# Editing an antibody against a bacterial DUF5615 protein

The antibody Fv studied here covered a mixed surface on a bacterial DUF5615 domain-containing protein: a nonpolar patch of proline and leucine at the start of a helix, an acidic loop holding a serine, and a nearby lysine.

Target: MARFYGNENLPLPVVEHLRNLGHDVLTSKDAGNANRRIPDEDVLEFAKETGRAVLTLNRVDFVRLHRKVSGIHAGIVTCTEDSDFVALADRVHDVISTLTNLDGVLVRITKTGHSIDPQPNDLPQ

Starting design: VH: QVQLQESGPGLVKPSQTLSLTCSFSGFSFSTDMATVGWIRQPSGKGLEWLAYIHWDDDTEYNPSLKSRLTISKDTSKNQVSLKITSVTAADTAVYFCARVENGSLAYWGQGTLVTVSS VL: DIQMTQSTSSLSASVGDRVTITCRASQRIGSALAWYQQKPGKAVKLLIYFASSLQSGVPSRFSGSGSGTDYTLTISSLQQEDFATYFCQQVLKGPHTFGQGTKLEIK

Co-folded model of the target and the binder:
């Protein structure tokens, strides 16, 4: 199961469902960062320092950031919005459950599919 | 400033198709990645969720009515439409459209009454 | 389907009272609960989203609580403009069902 840092735009019911599925999700509120305008670079660095992949709906900014830092992070998972919060969380769970390590990986999840950059070696560590 | 306004036929005969339009301003599907929904309320009764349409054309329907409902949008006109086929007296209600934020119906129109009667 | 029950259909109160309105879900919905206010001739107003988050522009006398199946909306000091019908809604997954409503009337 994965360790996530959910940025402030991640809906609380999504966080709750991911926790019920066994993931360790730290939110901006849990970290004392609620209602602070924290730059995306600092969000990613905080997540890295705590060994967590960023889980976010802010696809554009975090895809850009993945490239800017040349993949030096503990993982980035981007999702499209969905008013079915169970379905959104289940898609994250299903994709992430196929991966053993998120370090340096950008995972982009949509309702119809996903992409992983760079493609992992699929062998267990 | 977000505003939504419903328009409909007022009176529809049984077995016909009910067509409703929601016109809105203060947001758009393309710039706000918006979701718009339809809700109805029979006289003196509770609220019933009918459908959502998302900015990317994905739709969700109340399964109890799914075979009779069609939701669609016109992004350039800031409009959402709902059709209900084969109406009966049970479809008499006030119909609301609303913008969804944080999974909740954050901004509602005033509603439009539709009566199904011979 | 998730059913939402507001067991009290009507509640009488006076201006200045502390009022609680309850809502129960047929299964756990966590924070995925909204509260709405409906007055005749007015657009429906969102009060609370995610069970306890106050919508912008809503007076601070409104608050929400609950995280499992049992939820409350509290009005700490009832004002004249608060006499209305109140609905809860689960927003976890479709169908996005509402409670039957609780009408708050002048005592």
């Amino acid at each position: 199961m994965a360790r996530f840092y959910g940025n402030e735009n991640l809906p609380l019911p999504v966080v709750e469902h991911l926790r019920n599925l066994g993931h360790d999700v730290l939110t901006s509120k849990d970290a004392g960062n609620a209602n602070r305008r924290i730059p995306d670079e600092d969000v990613l660095e905080f997540a890295k320092e705590t060994g967590r992949a960023v889980l976010t709906l802010n696809r554009v900014d975090f895809v850009r950031l993945h490239r800017k830092v040349s993949g030096i992070h503990a993982g980035i998972v981007t999702c499209t919005e969905d008013s079915d919060f169970v379905a959104l969380a289940d898609r994250v769970h299903d994709v992430i459950s196929t991966l053993t390590n998120l370090d340096g990986v950008l995972v982009r999840i949509t309702k119809t599919g996903h992409s992983i950059d760079p493609q992992p070696n699929d062998l267990p560590q | 400033q977000v505003q939504l306004q419903e328009s409909g036929p007022g009176l529809v005969k049984p077995s016909q198709t009910l067509s409703l339009t929601c016109s809105f301003s203060g947001f758009s599907f393309s710039t706000d990645m918006a979701t718009v929904g339809w809700i109805r309320q029979p006289s003196g009764k509770g609220l019933e969720w009918l459908a959502y349409i998302h900015w990317d054309d994905d739709t969700e329907y109340n399964p109890s009515l799914k075979s009779r409902l069609t939701i669609s949008k016109d992004t350039s006109k800031n409009q959402v439409s709902l059709k209900i086929t084969s109406v009966t007296a049970a479809d008499t209600a006030v119909y609301f459209c609303a913008r969804v934020e944080n999974g909740s119906l954050a901004y509602w129109g005033q509603g439009t009454l539709v009566t199904v009667s011979s | 389907d998730i059913q939402m029950t507001q067991s009290t259909s009507s509640l009488s109160a006076s201006v200045g009272d502390r009022v609680t309105i309850t809502c129960r879900a047929s299964q756990r919905i966590g924070s995925a609960l909204a509260w709405y206010q409906q007055k005749p001739g007015k657009a429906v107003k969102l009060l609370i989203y995610f069970a306890s988050s106050l919508q912008s522009g809503v007076p601070s006398r409104f608050s929400g609580s609950g995280s499992g199946t049992d939820y409350t909306l509290t009005i700490s000091s009832l004002q004249q403009e608060d006499f209305a019908t109140y609905f809860c809604q689960q927003v976890l997954k479709g169908p996005h069902t509402f409670g039957q409503g609780t009408k708050l009337e002048i005592k």

Residues are numbered sequentially along each chain, and antibody residues carry the label VH or VL. At the start, VL covered target Pro11, Leu12 and Pro13, while VH met target Ser83 and Lys111. All structures were predicted, and every binding outcome was computed from them rather than measured. Each round was compared with the incumbent, the best design up to that point.

## Round 1

VH His54, which had no consistent target contact, was changed to Trp. Computed binding went down sharply, and the starting design remained the incumbent. No reliable pose emerged, perhaps because tryptophan's fused rings were too wide for this part of CDR-H2.

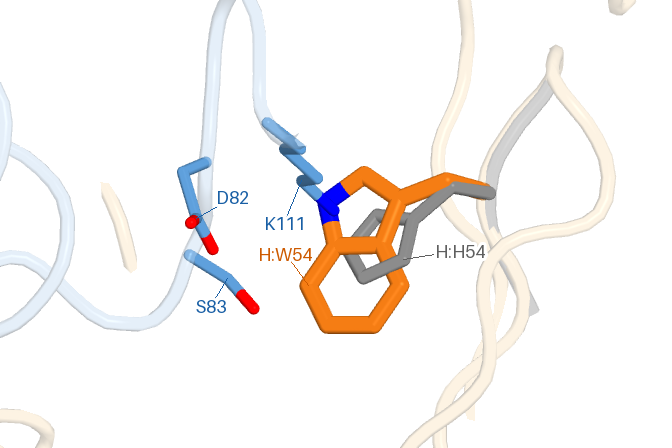
VH His54 (gray) to Trp (orange), overlaid on the earlier pose, with target Asp82, Ser83 and Lys111 in blue. Throughout, dashed lines are the polar contacts of just the one model drawn; the description keeps to bonds found in a majority of the models.

## Round 2

VL Phe50 in CDR-L2 lay against target Pro11, Leu12 and Pro13. Changing it to Val sent computed binding far down, and the edit was dropped. The variant could not be placed with confidence. Aromatic rings stack well on proline, and valine was probably too short to cover this patch.

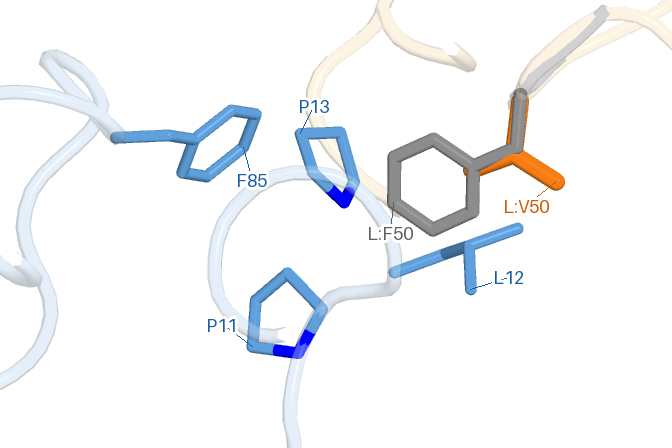
VL Phe50 to Val, overlaid on the earlier pose beside target Pro11, Leu12, Pro13 and Phe85.

## Round 3

VH Glu60 to Ser was paired with VL Ala32 to Trp. The glutamate had hydrogen-bonded to target Ser83, close to the like charge of Asp82, and the alanine had touched target Pro13. Computed binding fell steeply, so neither edit stayed. The pose was uncertain; a lost hydrogen bond or crowding at the proline could have been responsible.

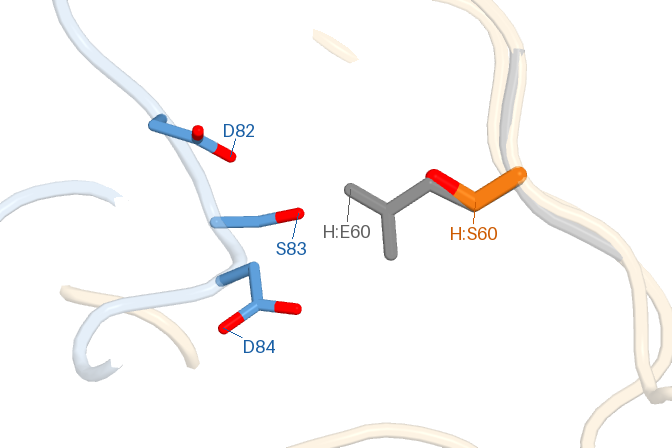
VH Glu60 to Ser, overlaid on the earlier pose near target Asp82, Ser83 and Asp84.

## Round 4

VL Ser31 to Asp came with VL Gly94 to Ile. The serine had touched target Leu12 and hydrogen-bonded to Glu16, whereas the glycine had no regular partner. Computed binding went down a long way, and the incumbent stood. No dependable pose was found. Aspartate may have repelled target Glu16, or isoleucine may have strained CDR-L3.

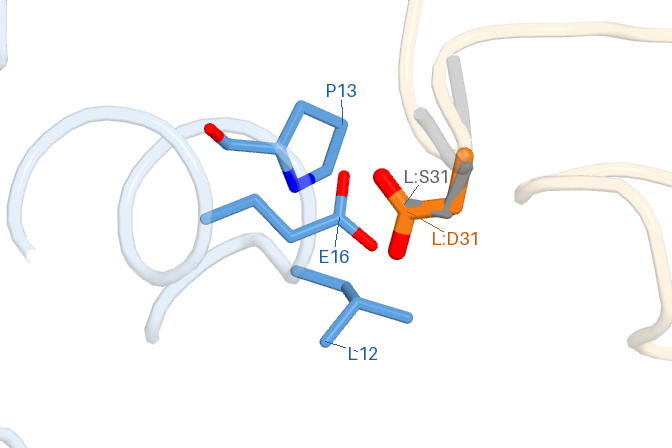
VL Ser31 to Asp, overlaid on the earlier pose near target Leu12, Pro13 and Glu16.

## Round 5

This round combined VH Asn102 to Gln in CDR-H3 with VL Lys93 to Arg in CDR-L3. The asparagine had made no lasting contact, and the lysine had rested on target Asp84. Computed binding went up sharply, making this variant the incumbent.

Arginine touched target Val86 as well as Asp84, while glutamine grazed target Glu8 through Pro11. The broad guanidinium group and the longer amide may each have added coverage, but their contributions could not be separated.

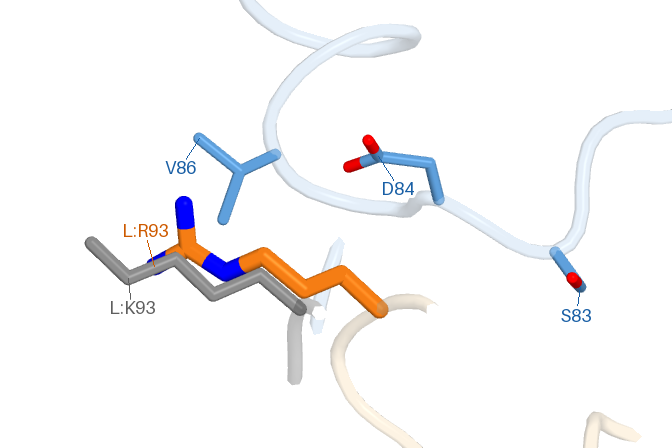
VL Lys93 to Arg, with target Ser83, Asp84 and Val86.

## Round 6

VH Asp58, salt-bridged to target Lys111, became Trp. Computed binding went down, and aspartate was retained. Tryptophan lay against target Lys111 and Thr112, but the salt bridge vanished, as did a hydrogen bond from VL His96 to target Ser83. The added packing apparently did not repay those polar losses.

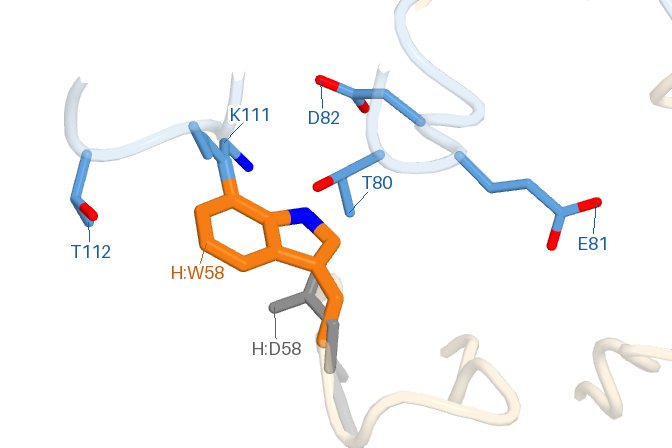
VH Asp58 to Trp, with target Asp82, Lys111 and Thr112.

## Round 7

VH Glu60 to His was tried with VL Phe50 to Trp. The glutamate had hydrogen-bonded to the backbone and side chain of target Ser83, and the phenylalanine had covered the proline patch. A large drop in computed binding left the incumbent in place. With the pose unresolved, disrupted bonding to the serine and an oversized ring were both plausible causes.

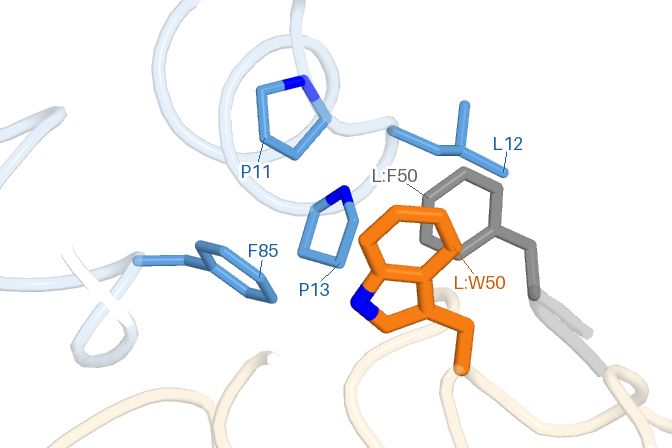
VL Phe50 to Trp, with target Pro11, Leu12, Pro13 and Phe85.

## Round 8

The edits were VH His54 to Lys and VH Gln102 to Ser. In the incumbent, the histidine leaned on target Glu81 and the glutamine brushed target Glu8 through Pro11. Computed binding went far down, and both were discarded. There was no trustworthy pose. Despite its complementary charge, lysine may have lacked a ring's packing surface, or serine may have been too short.

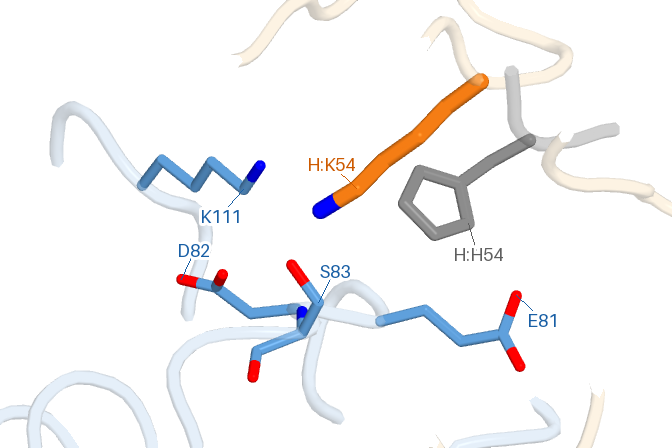
VH His54 to Lys, with target Glu81, Asp82, Ser83 and Lys111.

## Round 9

VH Thr59, in light contact with target Lys111, became Ile, while VL Phe50 on the proline patch became Val. The incumbent held, as computed binding dropped heavily. The complex could not be modelled reliably. Valine alone had produced a similar result in round 2, so this said little about isoleucine.

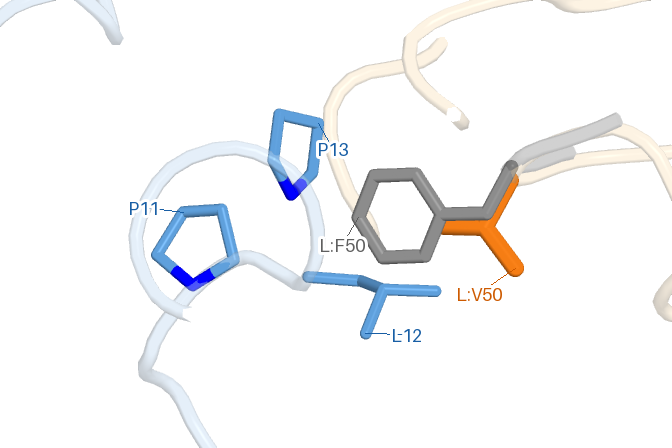
VL Phe50 to Val, overlaid on the earlier pose beside target Pro11, Leu12 and Pro13.

## Round 10

VH Asp56 to Glu accompanied VL Gly30 to His. The aspartate had packed against target Arg59 in a salt bridge, and the glycine had skimmed target Glu16. Computed binding went down steeply, and the pair was rejected.

Glutamate kept the salt bridge without the packing, and histidine touched target Pro13 and Glu16 and hydrogen-bonded to Asn20. However, VH His54 left target Glu81, and backbone hydrogen bonds were lost between VH Glu60 and target Ser83 and between VL Ser31 and target Glu16. The new contacts seemed to come at the expense of the wider fit.

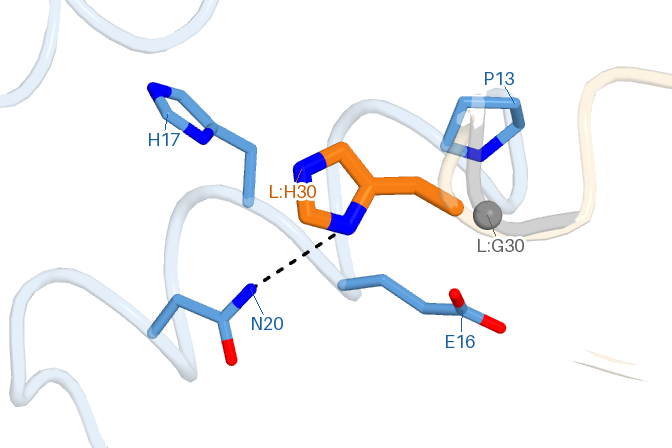
VL Gly30 to His, with target Pro13, Glu16, His17 and Asn20.

## Round 11

VH Gln102 to Leu was joined by VL His96 to Gln. The old glutamine had only grazed target Glu8 through Pro11, while the histidine had touched and hydrogen-bonded to target Ser83. Computed binding went up, and both edits entered the incumbent.

Leucine settled against target Asn9, and VL Gln96 hydrogen-bonded to the backbone as well as the side chain of target Ser83. Firmer packing, a better-placed polar group, or both could explain the gain.

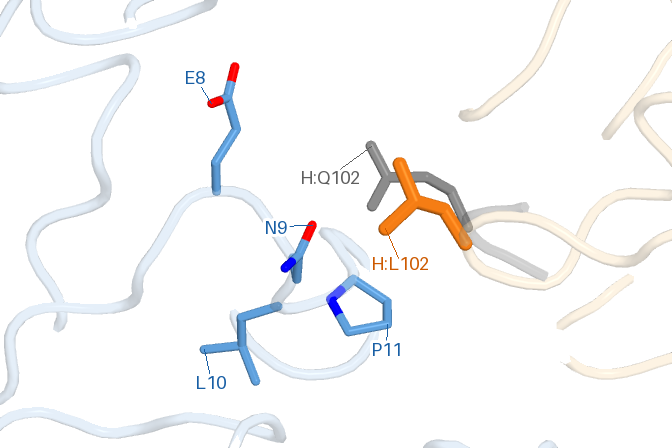
VH Gln102 to Leu, with target Glu8, Asn9, Leu10 and Pro11.

## Round 12

VH Met33 to Gly was combined with VH Glu60 to Asp. The methionine had rested on target Asn58, and the glutamate now had a salt bridge to target Lys111 besides its bonds to Ser83. Computed binding declined, so neither edit was kept.

Aspartate preserved those polar links but stopped packing against the serine, and glycine merely brushed target Glu81. VH Trp55 traded target Val60 for Glu81, and the VH Thr59 backbone gained a hydrogen bond to target Lys111. The lost packing may have outweighed these additions.

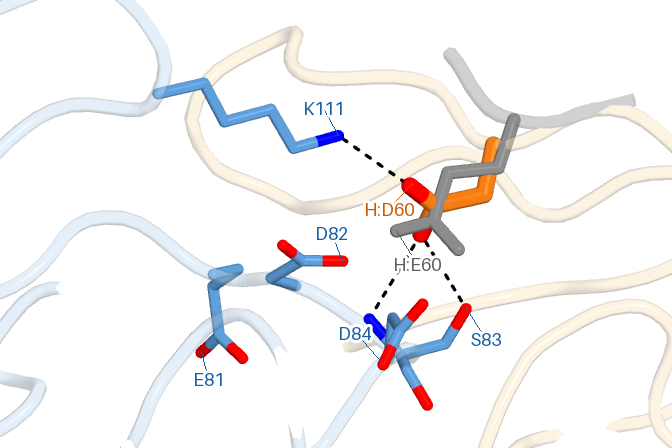
VH Glu60 to Asp, with target Glu81 through Asp84 and Lys111.

## Round 13

VH His54, lying against target Glu81, was changed to Tyr. Computed binding rose, and the variant became the incumbent. Tyrosine kept that contact and added a hydrogen bond to the backbone of target Ser83, although VH Glu60 no longer packed against the serine. A single ring tipped with a hydroxyl probably supplied reach without tryptophan's width.

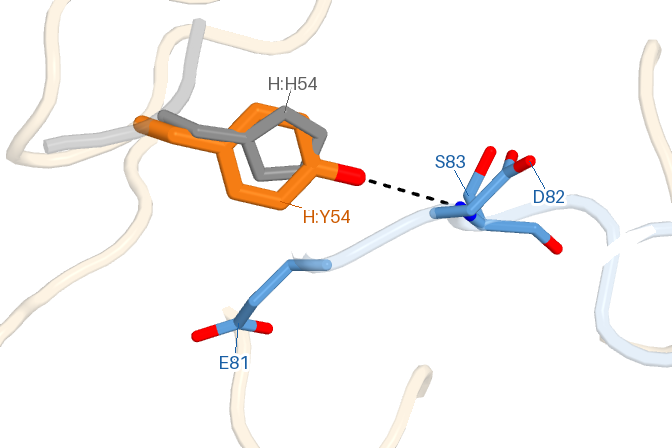
VH His54 to Tyr, with target Glu81, Asp82 and Ser83.

## Round 14

VH Asp56 and VL Ser31 were each changed to Asn. The aspartate had paired with target Arg59, and the serine had engaged target Leu12 and Glu16. Computed binding fell a long way, leaving the incumbent unchanged. No convincing pose resulted. Removing the charge opposite the arginine may have hurt, as may enlarging the side chain beside the helix.

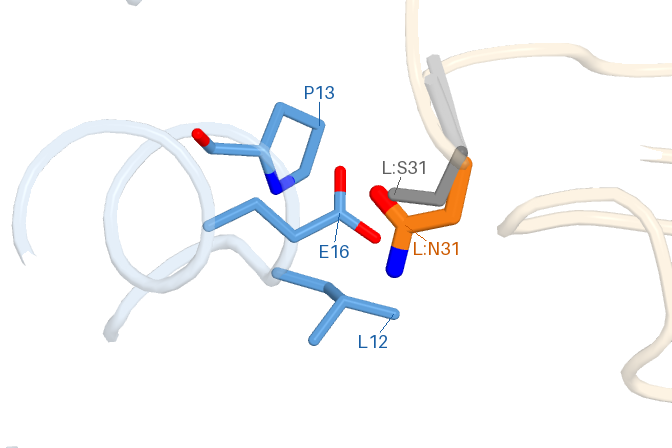
VL Ser31 to Asn, overlaid on the earlier pose near target Leu12, Pro13 and Glu16.

## Round 15

VH Glu60, bonded to target Ser83 and Lys111 though still near Asp82, became Phe. Computed binding went down sharply, and glutamate stayed. The variant's placement was uncertain. A phenyl ring cannot replace those polar bonds, which suggested that they mattered more than any repulsion from target Asp82; bulk may also have contributed.

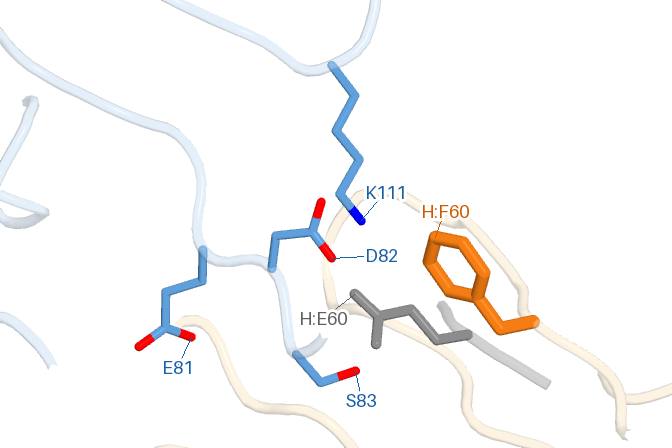
VH Glu60 to Phe, overlaid on the earlier pose near target Asp82, Ser83 and Lys111.

## Round 16

In CDR-H1, VH Met33 to Gly came with VH Thr35 to Ile. The methionine had contacted target Asn58, and the threonine had just reached target Glu81. Computed binding dropped steeply, and the incumbent was retained. Without a reliable pose, contacts could not explain the result or divide it between the edits.

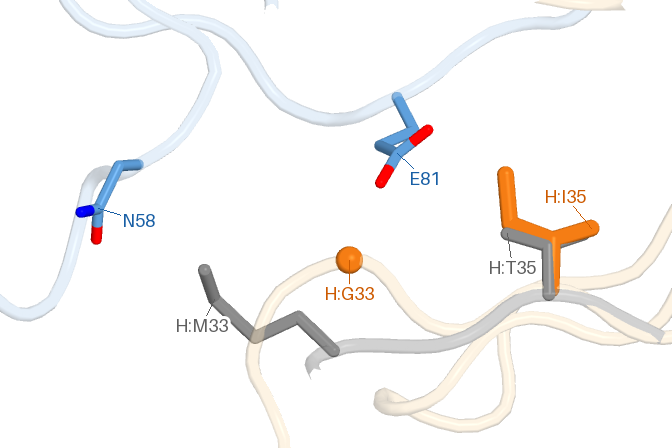
VH Met33 to Gly and VH Thr35 to Ile, overlaid on the earlier pose near target Asn58 and Glu81.

## The best design and what the predictions favor

The round 13 variant was best overall, with computed binding far above the start. Its net edits were VH His54 to Tyr, VH Asn102 to Leu, VL Lys93 to Arg and VL His96 to Gln.

Final design: VH: QVQLQESGPGLVKPSQTLSLTCSFSGFSFSTDMATVGWIRQPSGKGLEWLAYIYWDDDTEYNPSLKSRLTISKDTSKNQVSLKITSVTAADTAVYFCARVELGSLAYWGQGTLVTVSS VL: DIQMTQSTSSLSASVGDRVTITCRASQRIGSALAWYQQKPGKAVKLLIYFASSLQSGVPSRFSGSGSGTDYTLTISSLQQEDFATYFCQQVLRGPQTFGQGTKLEIK

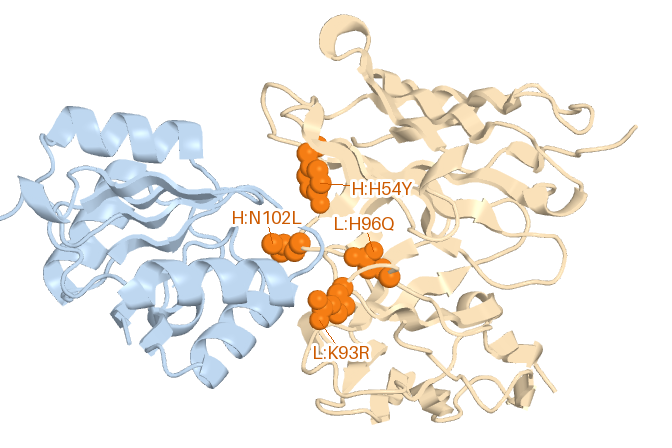
The final complex, with the target pale blue, the antibody pale orange and side chains differing from the start as orange spheres.

The predictions favor surrounding target Ser83 with hydrogen-bonding side chains at VH Tyr54, VH Glu60 and VL Gln96, with the ring of VH Tyr52 alongside. They also favor acids opposite the target's basic residues: VH Asp56 for Arg59, and VH Asp58 and Glu60 for Lys111.

The proline patch was best served by the ring of VL Phe50, flanked by small VL Ser31 and Ala32. Nonpolar packing came from VH Met33, Trp55 and Leu102 and from VL Leu92, whose backbone also bonded to that of target Phe85. VL Arg93 formed a salt bridge with target Asp84, though it, VL Gln96 and VH Leu102 were introduced only in paired edits.

The predictions argue against shrinking VL Phe50, putting tryptophan at VH position 54, replacing the CDR-H2 acids with aromatic rings, or gaining peripheral contacts at the cost of established hydrogen bonds.